The target is the hydrogenase maturation factor HypA from Bacteroidota, a protein that helps deliver nickel to hydrogenases. The site takes in its N-terminus and first helix, a second helix with the loop after it, and a strand near the C-terminus.

Target sequence: MHELSIALGIVKIAEDETAKAKATSVTKIELEIGVLSGIELDSLNFIWESAIKDTVLEFAEKEIVVIKGKGKCVDCDTEFEMENLFDPCPYCQSYFKAILQGKELRVKALEVI

Starting nanobody (VHH): EVQLVESGGGLVQAGGSLRLSCAASGFTFSTHIMDWYRQAPGKQRVVVASIDDDGRTLYSNSVKGRFTISRDNAKNTVYLQMNSLKPEDTAVYYCAALEVRGFTLEPQYWGQGTQVTVSS

Here is the predicted structure of the unmutated complex.
């Protein structure tokens, strides 16, 4: 559970980008969070209001886009959907895979004023 | 080579205080968000306090009001002042660093941990 530091990181990004735009606040923030990122969305949502208080995000609308996990088996070259980092290949049961997507943890977009 | 080295743990009676230190090297400390985690026996590792590069802090509800995270960028060190300790605070305490890269967040580095034991 590292949602506290993730929330602080998101606030930092928003503050930096708002300053670059010479704006004063954020009206909307869009996040991309992968299924394989290790982020518990309920935990993030729970602490979110505390994290954004007295920041440029205090009154921002939050939208989260969840990115599905995808891996490629090293042993049989099959691409497959993943829900957990340690899911084996469904075709050959190998645990050796490359992660193609699902580890995303980023601010996709900000709207500022 | 990145290193995070925790120190300051020990045995303390309930109601007592300890101050943990985490010395960092091998990366640009002043631009990282720093965390303290703890792992109690048989439990998963959980964050208890976080501090960003500007000194903004967040705390878990279990430690809010009792623990204070701070940092000294000149010494590349993050601290955890733990007051009013309870037996439930018994755990291995780890520091960690989170890097913000442009629009992405990358949890990067962990320390080896320091044991805190609170006796009743």
């Amino acid at each position: 559970m590292h949602e506290l530091s993730i929330a602080l990181g998101i606030v930092k990004i928003a503050e930096d980008e708002t300053a670059k735009a010479k704006a004063t606040s954020v009206t909307k923030i869009e996040l991309e969070i992968g299924v394989l990122s290790g982020i518990e969305l309920d935990s993030l949502n729970f602490i979110w209001e505390s994290a954004i208080k007295d920041t440029v995000l205090e009154f921002a609308e939050k939208e989260i886009v969840v990115i599905k996990g995808k891996g490629k088996c090293v042993d049989c070259d099959t691409e497959f959907e993943m829900e957990n980092l340690f899911d084996p290949c469904p075709y050959c049961q190998s645990y050796f895979k490359a992660i193609l997507q699902g580890k995303e943890l980023r601010v996709k977009a900000l709207e500022v004023i | 080579e990145v290193q995070l080295v925790e120190s300051g743990g020990g045995l303390v009676q309930a109601g007592g205080s300890l101050r943990l230190s985490c010395a960092a090297s091998g990366f640009t400390f002043s631009t990282h968000i720093m965390d303290w985690y703890r792992q109690a026996p048989g439990k998963q590792r959980v964050v208890v306090a976080s501090i960003d590069d500007d000194g903004r802090t967040l705390y878990s509800n279990s430690v809010k009001g009792r623990f204070t995270i701070s940092r000294d960028n000149a010494k590349n060190t993050v601290y955890l002042q733990m007051n009013s300790l309870k037996p439930e605070d018994t755990a291995v305490y780890y520091c960690a660093a989170l890097e913000v890269r442009g629009f992405t967040l990358e949890p990067q580095y962990w320390g080896q941990g320091t044991q805190v034991t609170v006796s009743s």

Everything said here about structure and binding comes from computed models, not from measurements. Residues are numbered sequentially along each chain, without an antibody numbering scheme, and all replacements are in the binder.

## Design 1: F103L

Binder Phe103 sits in CDR3, with no contacts to assign because the starting design cannot be placed reliably on the target. Leucine brings a large predicted gain and is kept. It lies against target Gly9, Ile10 and Ile13 on the helix and Leu105 and Arg106 on the strand. A smaller aliphatic side chain probably fits between the two more easily than a ring.

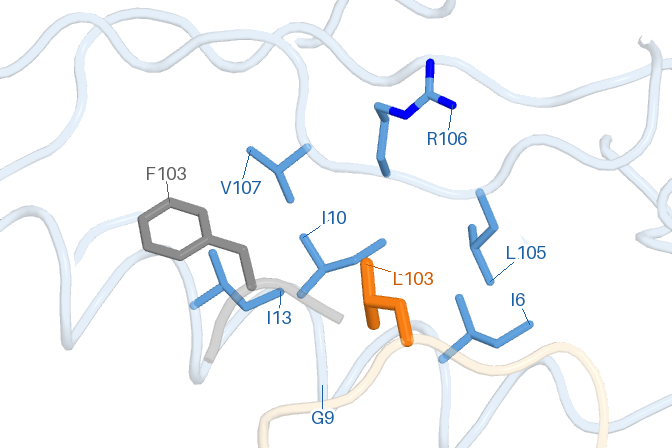
F103L near target Ile10, Ile13 and Arg106, with the old binder laid onto the new pose, the old side chain gray, the new one orange and target residues blue. Only one of the repeated predictions is pictured each time, with dashes for its possible hydrogen bonds; only those that persist from model to model count as bonds in the text.

## Design 2: L105N

In CDR3, binder Leu105 touches target Ser37, Ile39 and Leu105, and its backbone hydrogen-bonds to target His2. With asparagine, predicted affinity decreases, so leucine stays. The new residue keeps the His2 bond and adds one to the Ser37 backbone, but leaves both hydrophobic partners, which likely matter more.

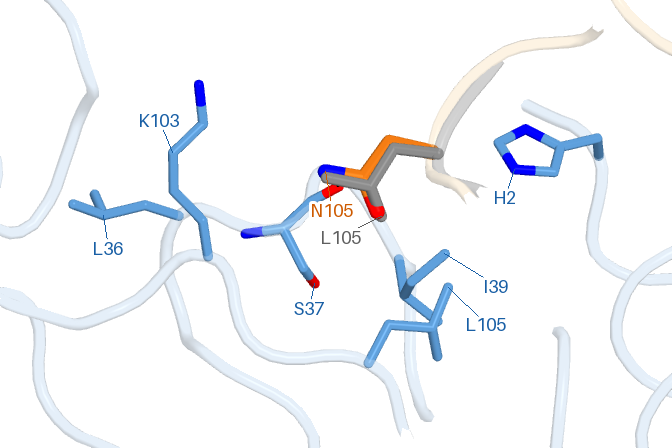
L105N beside target His2, Ser37, Ile39 and Leu105.

## Design 3: L103F and L105E

This design replaces both CDR3 leucines, one between the target's helix and strand, the other against target Ser37, Ile39 and Leu105. It comes out far behind in the prediction and is dropped. The binder again has no dependable placement. Restoring phenylalanine may be enough to cause that, so glutamate's share is unknown.

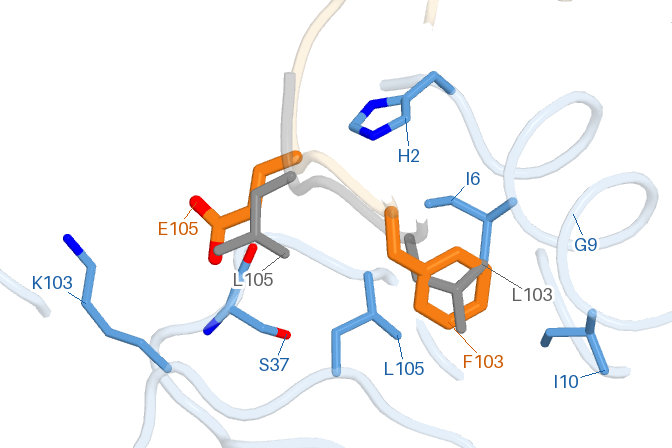
L103F and L105E with target Ile6, Ile10, Ser37 and Leu105.

## Design 4: D52S

Binder Asp52, in CDR2, rests against target Leu8 and Lys12. Predicted affinity increases with serine, which is carried forward. Serine only grazes Leu8, but binder Asp53 now meets Lys12 and binder Val47 pairs its backbone with target Met1. Lys12 loses its salt bridge to binder Asp54, along with an unfavorable approach to binder Arg56. The benefit may lie in this wider resettling.

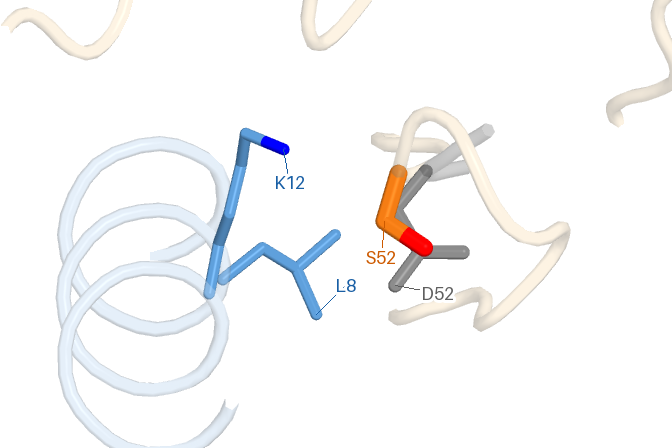
D52S next to target Leu8 and Lys12.

## Design 5: P107M

Pro107 of the binder's CDR3 has no consistent partner on the target. The methionine variant is superior by the score and becomes the best design so far. Methionine lightly brushes target His2 and Ser5. Meanwhile binder Tyr37 and Trp110 engage His2, and binder Ser50 hydrogen-bonds to the Ser5 backbone. Removing proline's constraint may let the binder settle around the target's N-terminus.

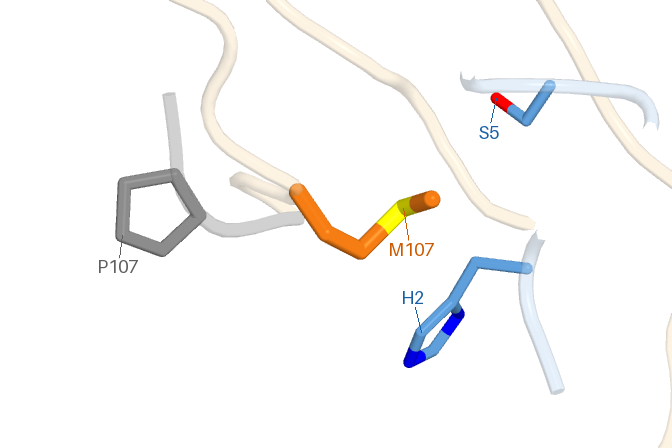
P107M near target His2 and Ser5.

## Design 6: I33V

In CDR1, binder Ile33 leans on target Leu8. Trimming it to valine leaves predicted affinity about the same, and isoleucine stays. Valine still reaches Leu8, so the extra methyl group appears dispensable.

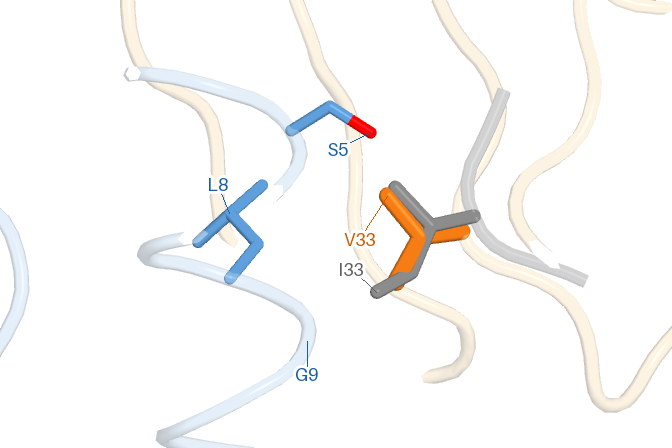
I33V with target Ser5, Leu8 and Gly9.

## Design 7: V100Y

Binder Val100, in CDR3, contacts target Lys12 and Ile13. Tyrosine gives a predicted loss and is not kept. It touches the same pair, but binder Leu98 leaves target Ser5 and Ile6, and binder Asp54 nears the like-charged target Glu15. The bulky ring probably nudges the binder out of position.

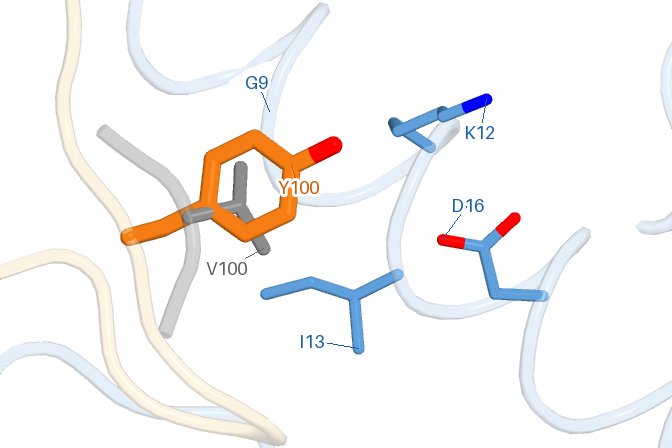
V100Y beside target Lys12 and Ile13.

## Design 8: L58I

Leu58 of the binder's CDR2 spans two target helices, touching Leu4, Leu8, Ser50 and Ala51. Predicted affinity is much lower with isoleucine, so leucine remains. The contact with target Ser50 disappears, as does one between binder Leu103 and target Val107. Since the two side chains are isomers, shape is the likely cause: branching next to the backbone seems to suit this patch poorly.

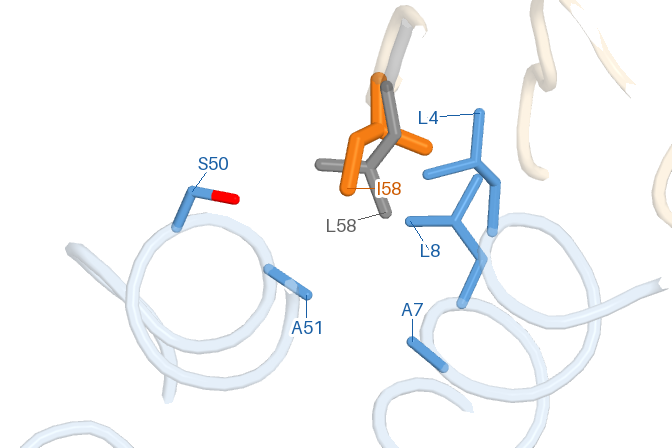
L58I among target Leu4, Leu8, Ser50 and Ala51.

## Design 9: D53S and T104D

Binder Asp53 in CDR2 forms a salt bridge with target Lys12, while binder Thr104 in CDR3 lies against target Arg106. Replacing both produces a large predicted loss, and neither change is kept. Ser53 hardly reaches Lys12, and Asp104 makes a salt bridge with Arg106. The new ion pair apparently cannot make up for the old one, though this design alone cannot separate the two replacements.

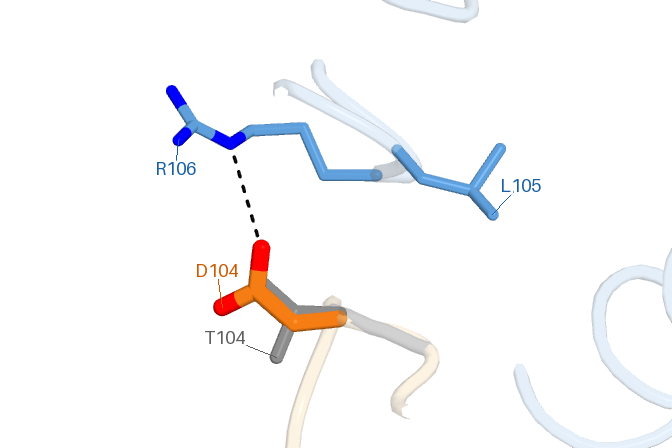
T104D with target Leu105 and Arg106.

## Design 10: I33V and T104D

Here the replaced binder residues are Ile33, on target Leu8, and Thr104, on target Arg106. The result is roughly level in the prediction, leaving the best design so far unchanged. Valine keeps Leu8, and aspartate again pairs with Arg106. Because I33V alone is neutral, T104D looks neutral too, which points toward D53S as the trouble in design 9.

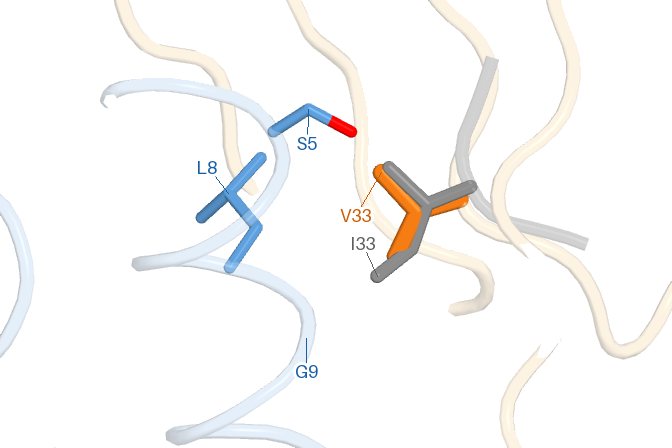
I33V near target Ser5, Leu8 and Gly9.

## Design 11: R56F

In CDR2, binder Arg56 forms a salt bridge with target Glu15 and touches target Thr55. The phenylalanine variant is far inferior by the score and is set aside. Its placement is too uncertain to read contacts from, but a plausible cause is the loss of a positive charge facing an acidic part of the target.

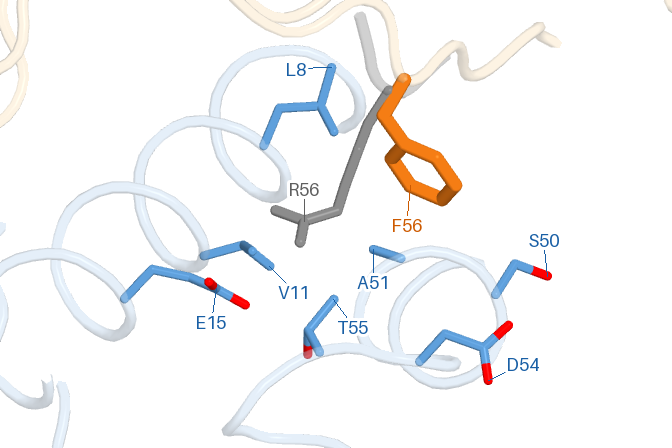
R56F with target Val11, Glu15, Asp54 and Thr55.

## Design 12: D53Q

Binder Asp53, the partner of target Lys12, is now replaced alone. Glutamine comes out behind in the prediction, so aspartate stays. The neutral amide still touches Lys12 but cannot form the salt bridge, and binder Ser50 loses its hydrogen bond to target Ser5. This supports the idea that negative charge matters at binder position 53.

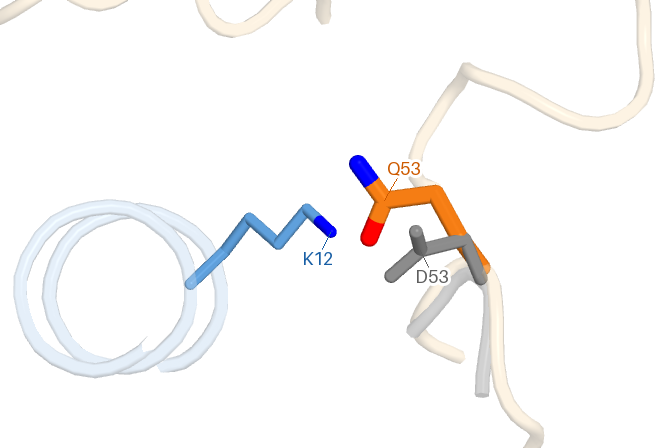
D53Q beside target Lys12.

## Design 13: L105I

In the best design so far, binder Leu105 now sits against target Ile6, Gly9, Ile13 and Leu105, pairing backbones with the last. Isoleucine makes little difference to predicted affinity and is not adopted. It loses Ile13 but keeps the other partners and the backbone bond. Unlike binder position 58, this spot seems to accept either hydrophobic shape.

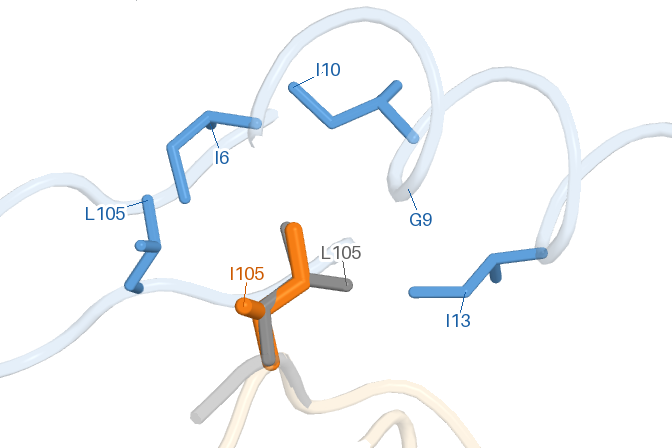
L105I among target Ile6, Gly9, Ile13 and Leu105.

## Design 14: D35I

Asp35, in the binder's CDR1, hydrogen-bonds to target Ser5. With isoleucine, predicted affinity decreases sharply, and aspartate is retained. No trustworthy arrangement of the complex emerges. A nonpolar side chain here would probably leave the serine hydroxyl buried without a partner.

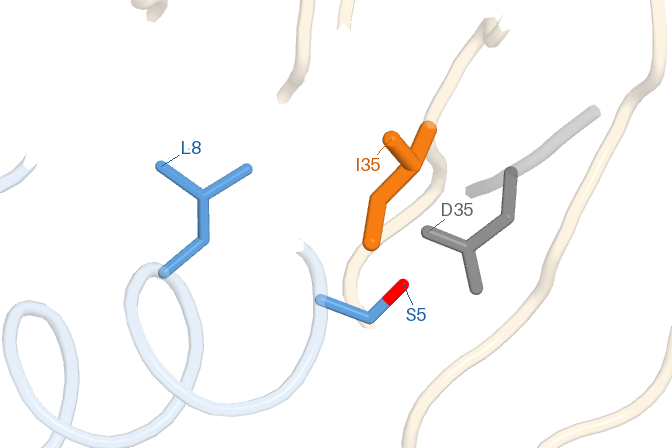
D35I next to target Ser5 and Leu8.

## Design 15: S50G and L58I

In CDR2, binder Ser50 touches target Leu4 and bonds to the target Ser5 backbone, while binder Leu58 bridges the two helices. The double replacement falls far behind in the prediction and is discarded. Glycine lacks the bonding hydroxyl and only skims target Leu8, Ile58 again misses target Ser50, and binder Tyr37 and Trp110 release target His2. L58I is already costly alone, so glycine's effect is unclear.

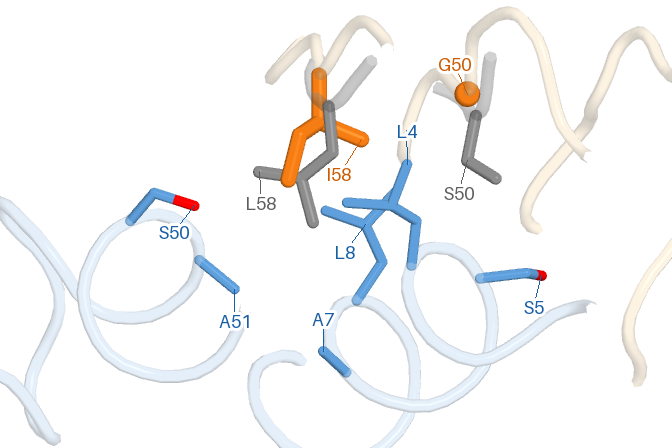
L58I and S50G with target Leu4, Ser5, Leu8 and Ala51.

## Design 16: S52D and D53S

Binder Ser52 just reaches target Leu8, and binder Asp53 pairs with target Lys12. Swapping them lowers predicted affinity, so the existing order stays. Asp52 and Ser53 make only faint contacts, while binder Asp54 takes over the salt bridge to Lys12. That substitute may explain why the loss is milder than in design 9.

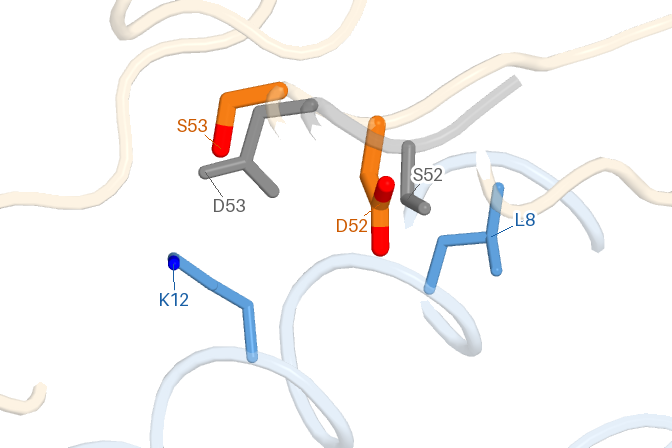
D53S and S52D near target Leu8 and Lys12.

## Design 17: D54V and Q108A

Neither binder Asp54 in CDR2 nor binder Gln108 in CDR3 holds a lasting contact with the target. Replacing both yields a predicted gain, and the pair is carried forward. The new residues have no regular partners either. Binder Ile33 gains target Lys12 and binder Met107 settles onto target His2, while binder Leu98 leaves target Ser5 and Ile6. These shifts do not clearly explain the result. Removing an acid that can approach target Glu15 may help, but neither replacement can be credited alone.

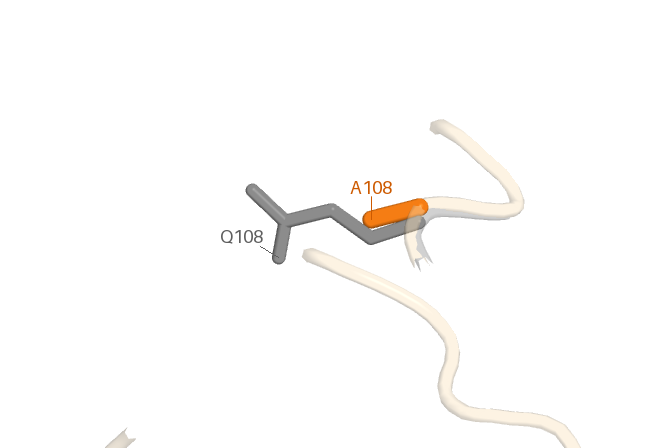
Q108A, with no target residue close enough to be drawn.

## Design 18: S50F

Binder Ser50 is tucked against target Leu4 and the backbone of target Ser5. Predicted affinity is far lower with phenylalanine, so serine stays. The model no longer positions the binder with any certainty. The ring cannot make serine's hydrogen bond and is probably too large to sit so close to the helix.

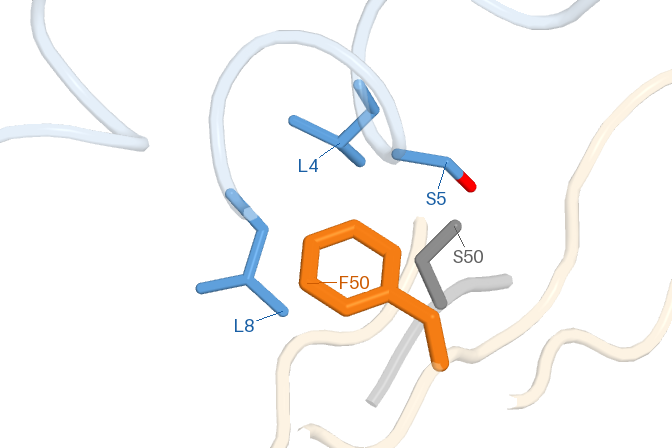
S50F beside target Leu4, Ser5 and Leu8.

## Design 19: Y59M

Binder Tyr59, in CDR2, makes only glancing contact with target Leu4. Methionine is about even by the score and is not taken up. Its contact with Leu4 is just as light, suggesting that this side chain contributes little.

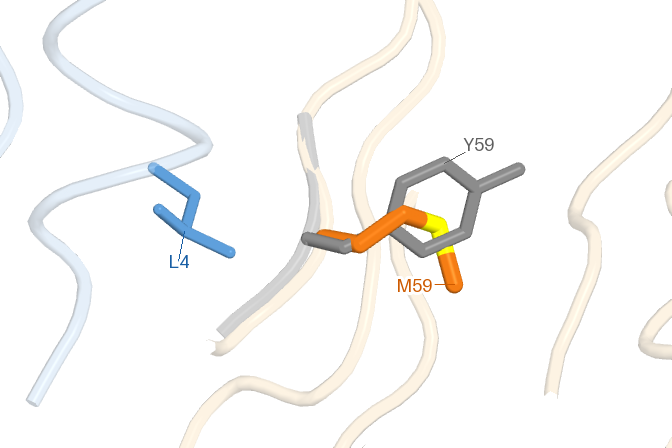
Y59M near target Leu4.

## What this target wants from a binder

The top-ranked variant is design 17, which carries D52S, D54V, F103L, P107M and Q108A. It comes out far ahead of the start in the prediction, with a confidently modelled interface.

Final sequence: EVQLVESGGGLVQAGGSLRLSCAASGFTFSTHIMDWYRQAPGKQRVVVASISDVGRTLYSNSVKGRFTISRDNAKNTVYLQMNSLKPEDTAVYYCAALEVRGLTLEMAYWGQGTQVTVSS

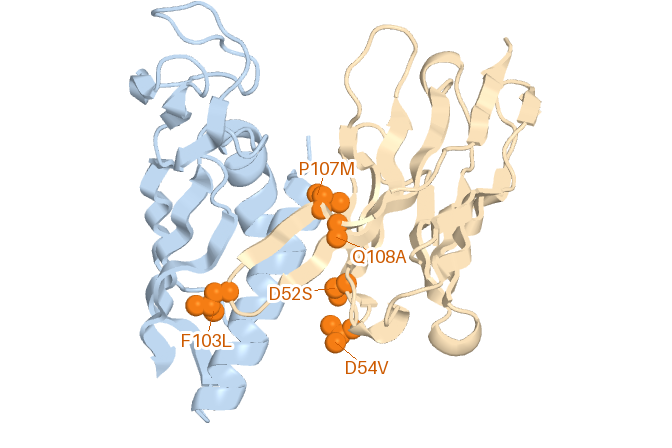
The whole final complex, with the target pale blue, the binder pale orange and the side chains that differ from the start as orange spheres.

The predictions favor an aliphatic CDR3 along the target's first helix and C-terminal strand. That means leucine at binder position 103 and leucine or isoleucine at 105, both pairing backbones with the strand, and a compact valine at 100. On the helix's other flank, binder position 58 prefers leucine specifically, while 33 accepts isoleucine or valine.

Polar contacts are favored at particular points. Binder Asp35 and Ser50 hydrogen-bond to target Ser5, and binder Asp53 and Arg56 complement target Lys12 and Glu15, with serine preferred to aspartate at binder position 52. Binder Tyr37, Met107 and Trp110 surround target His2, and the backbones of binder Arg45 and Val47 hold target Met1, although the framework positions among these are never varied.

The predictions argue against aromatic rings at binder positions 50, 56, 100 and 103, a polar side chain at 105, and removing the charges at 35, 53 or 56. An added salt bridge to target Arg106 brings no evident predicted benefit, so the models favor preserving the close fit and existing charge pairs around the first helix.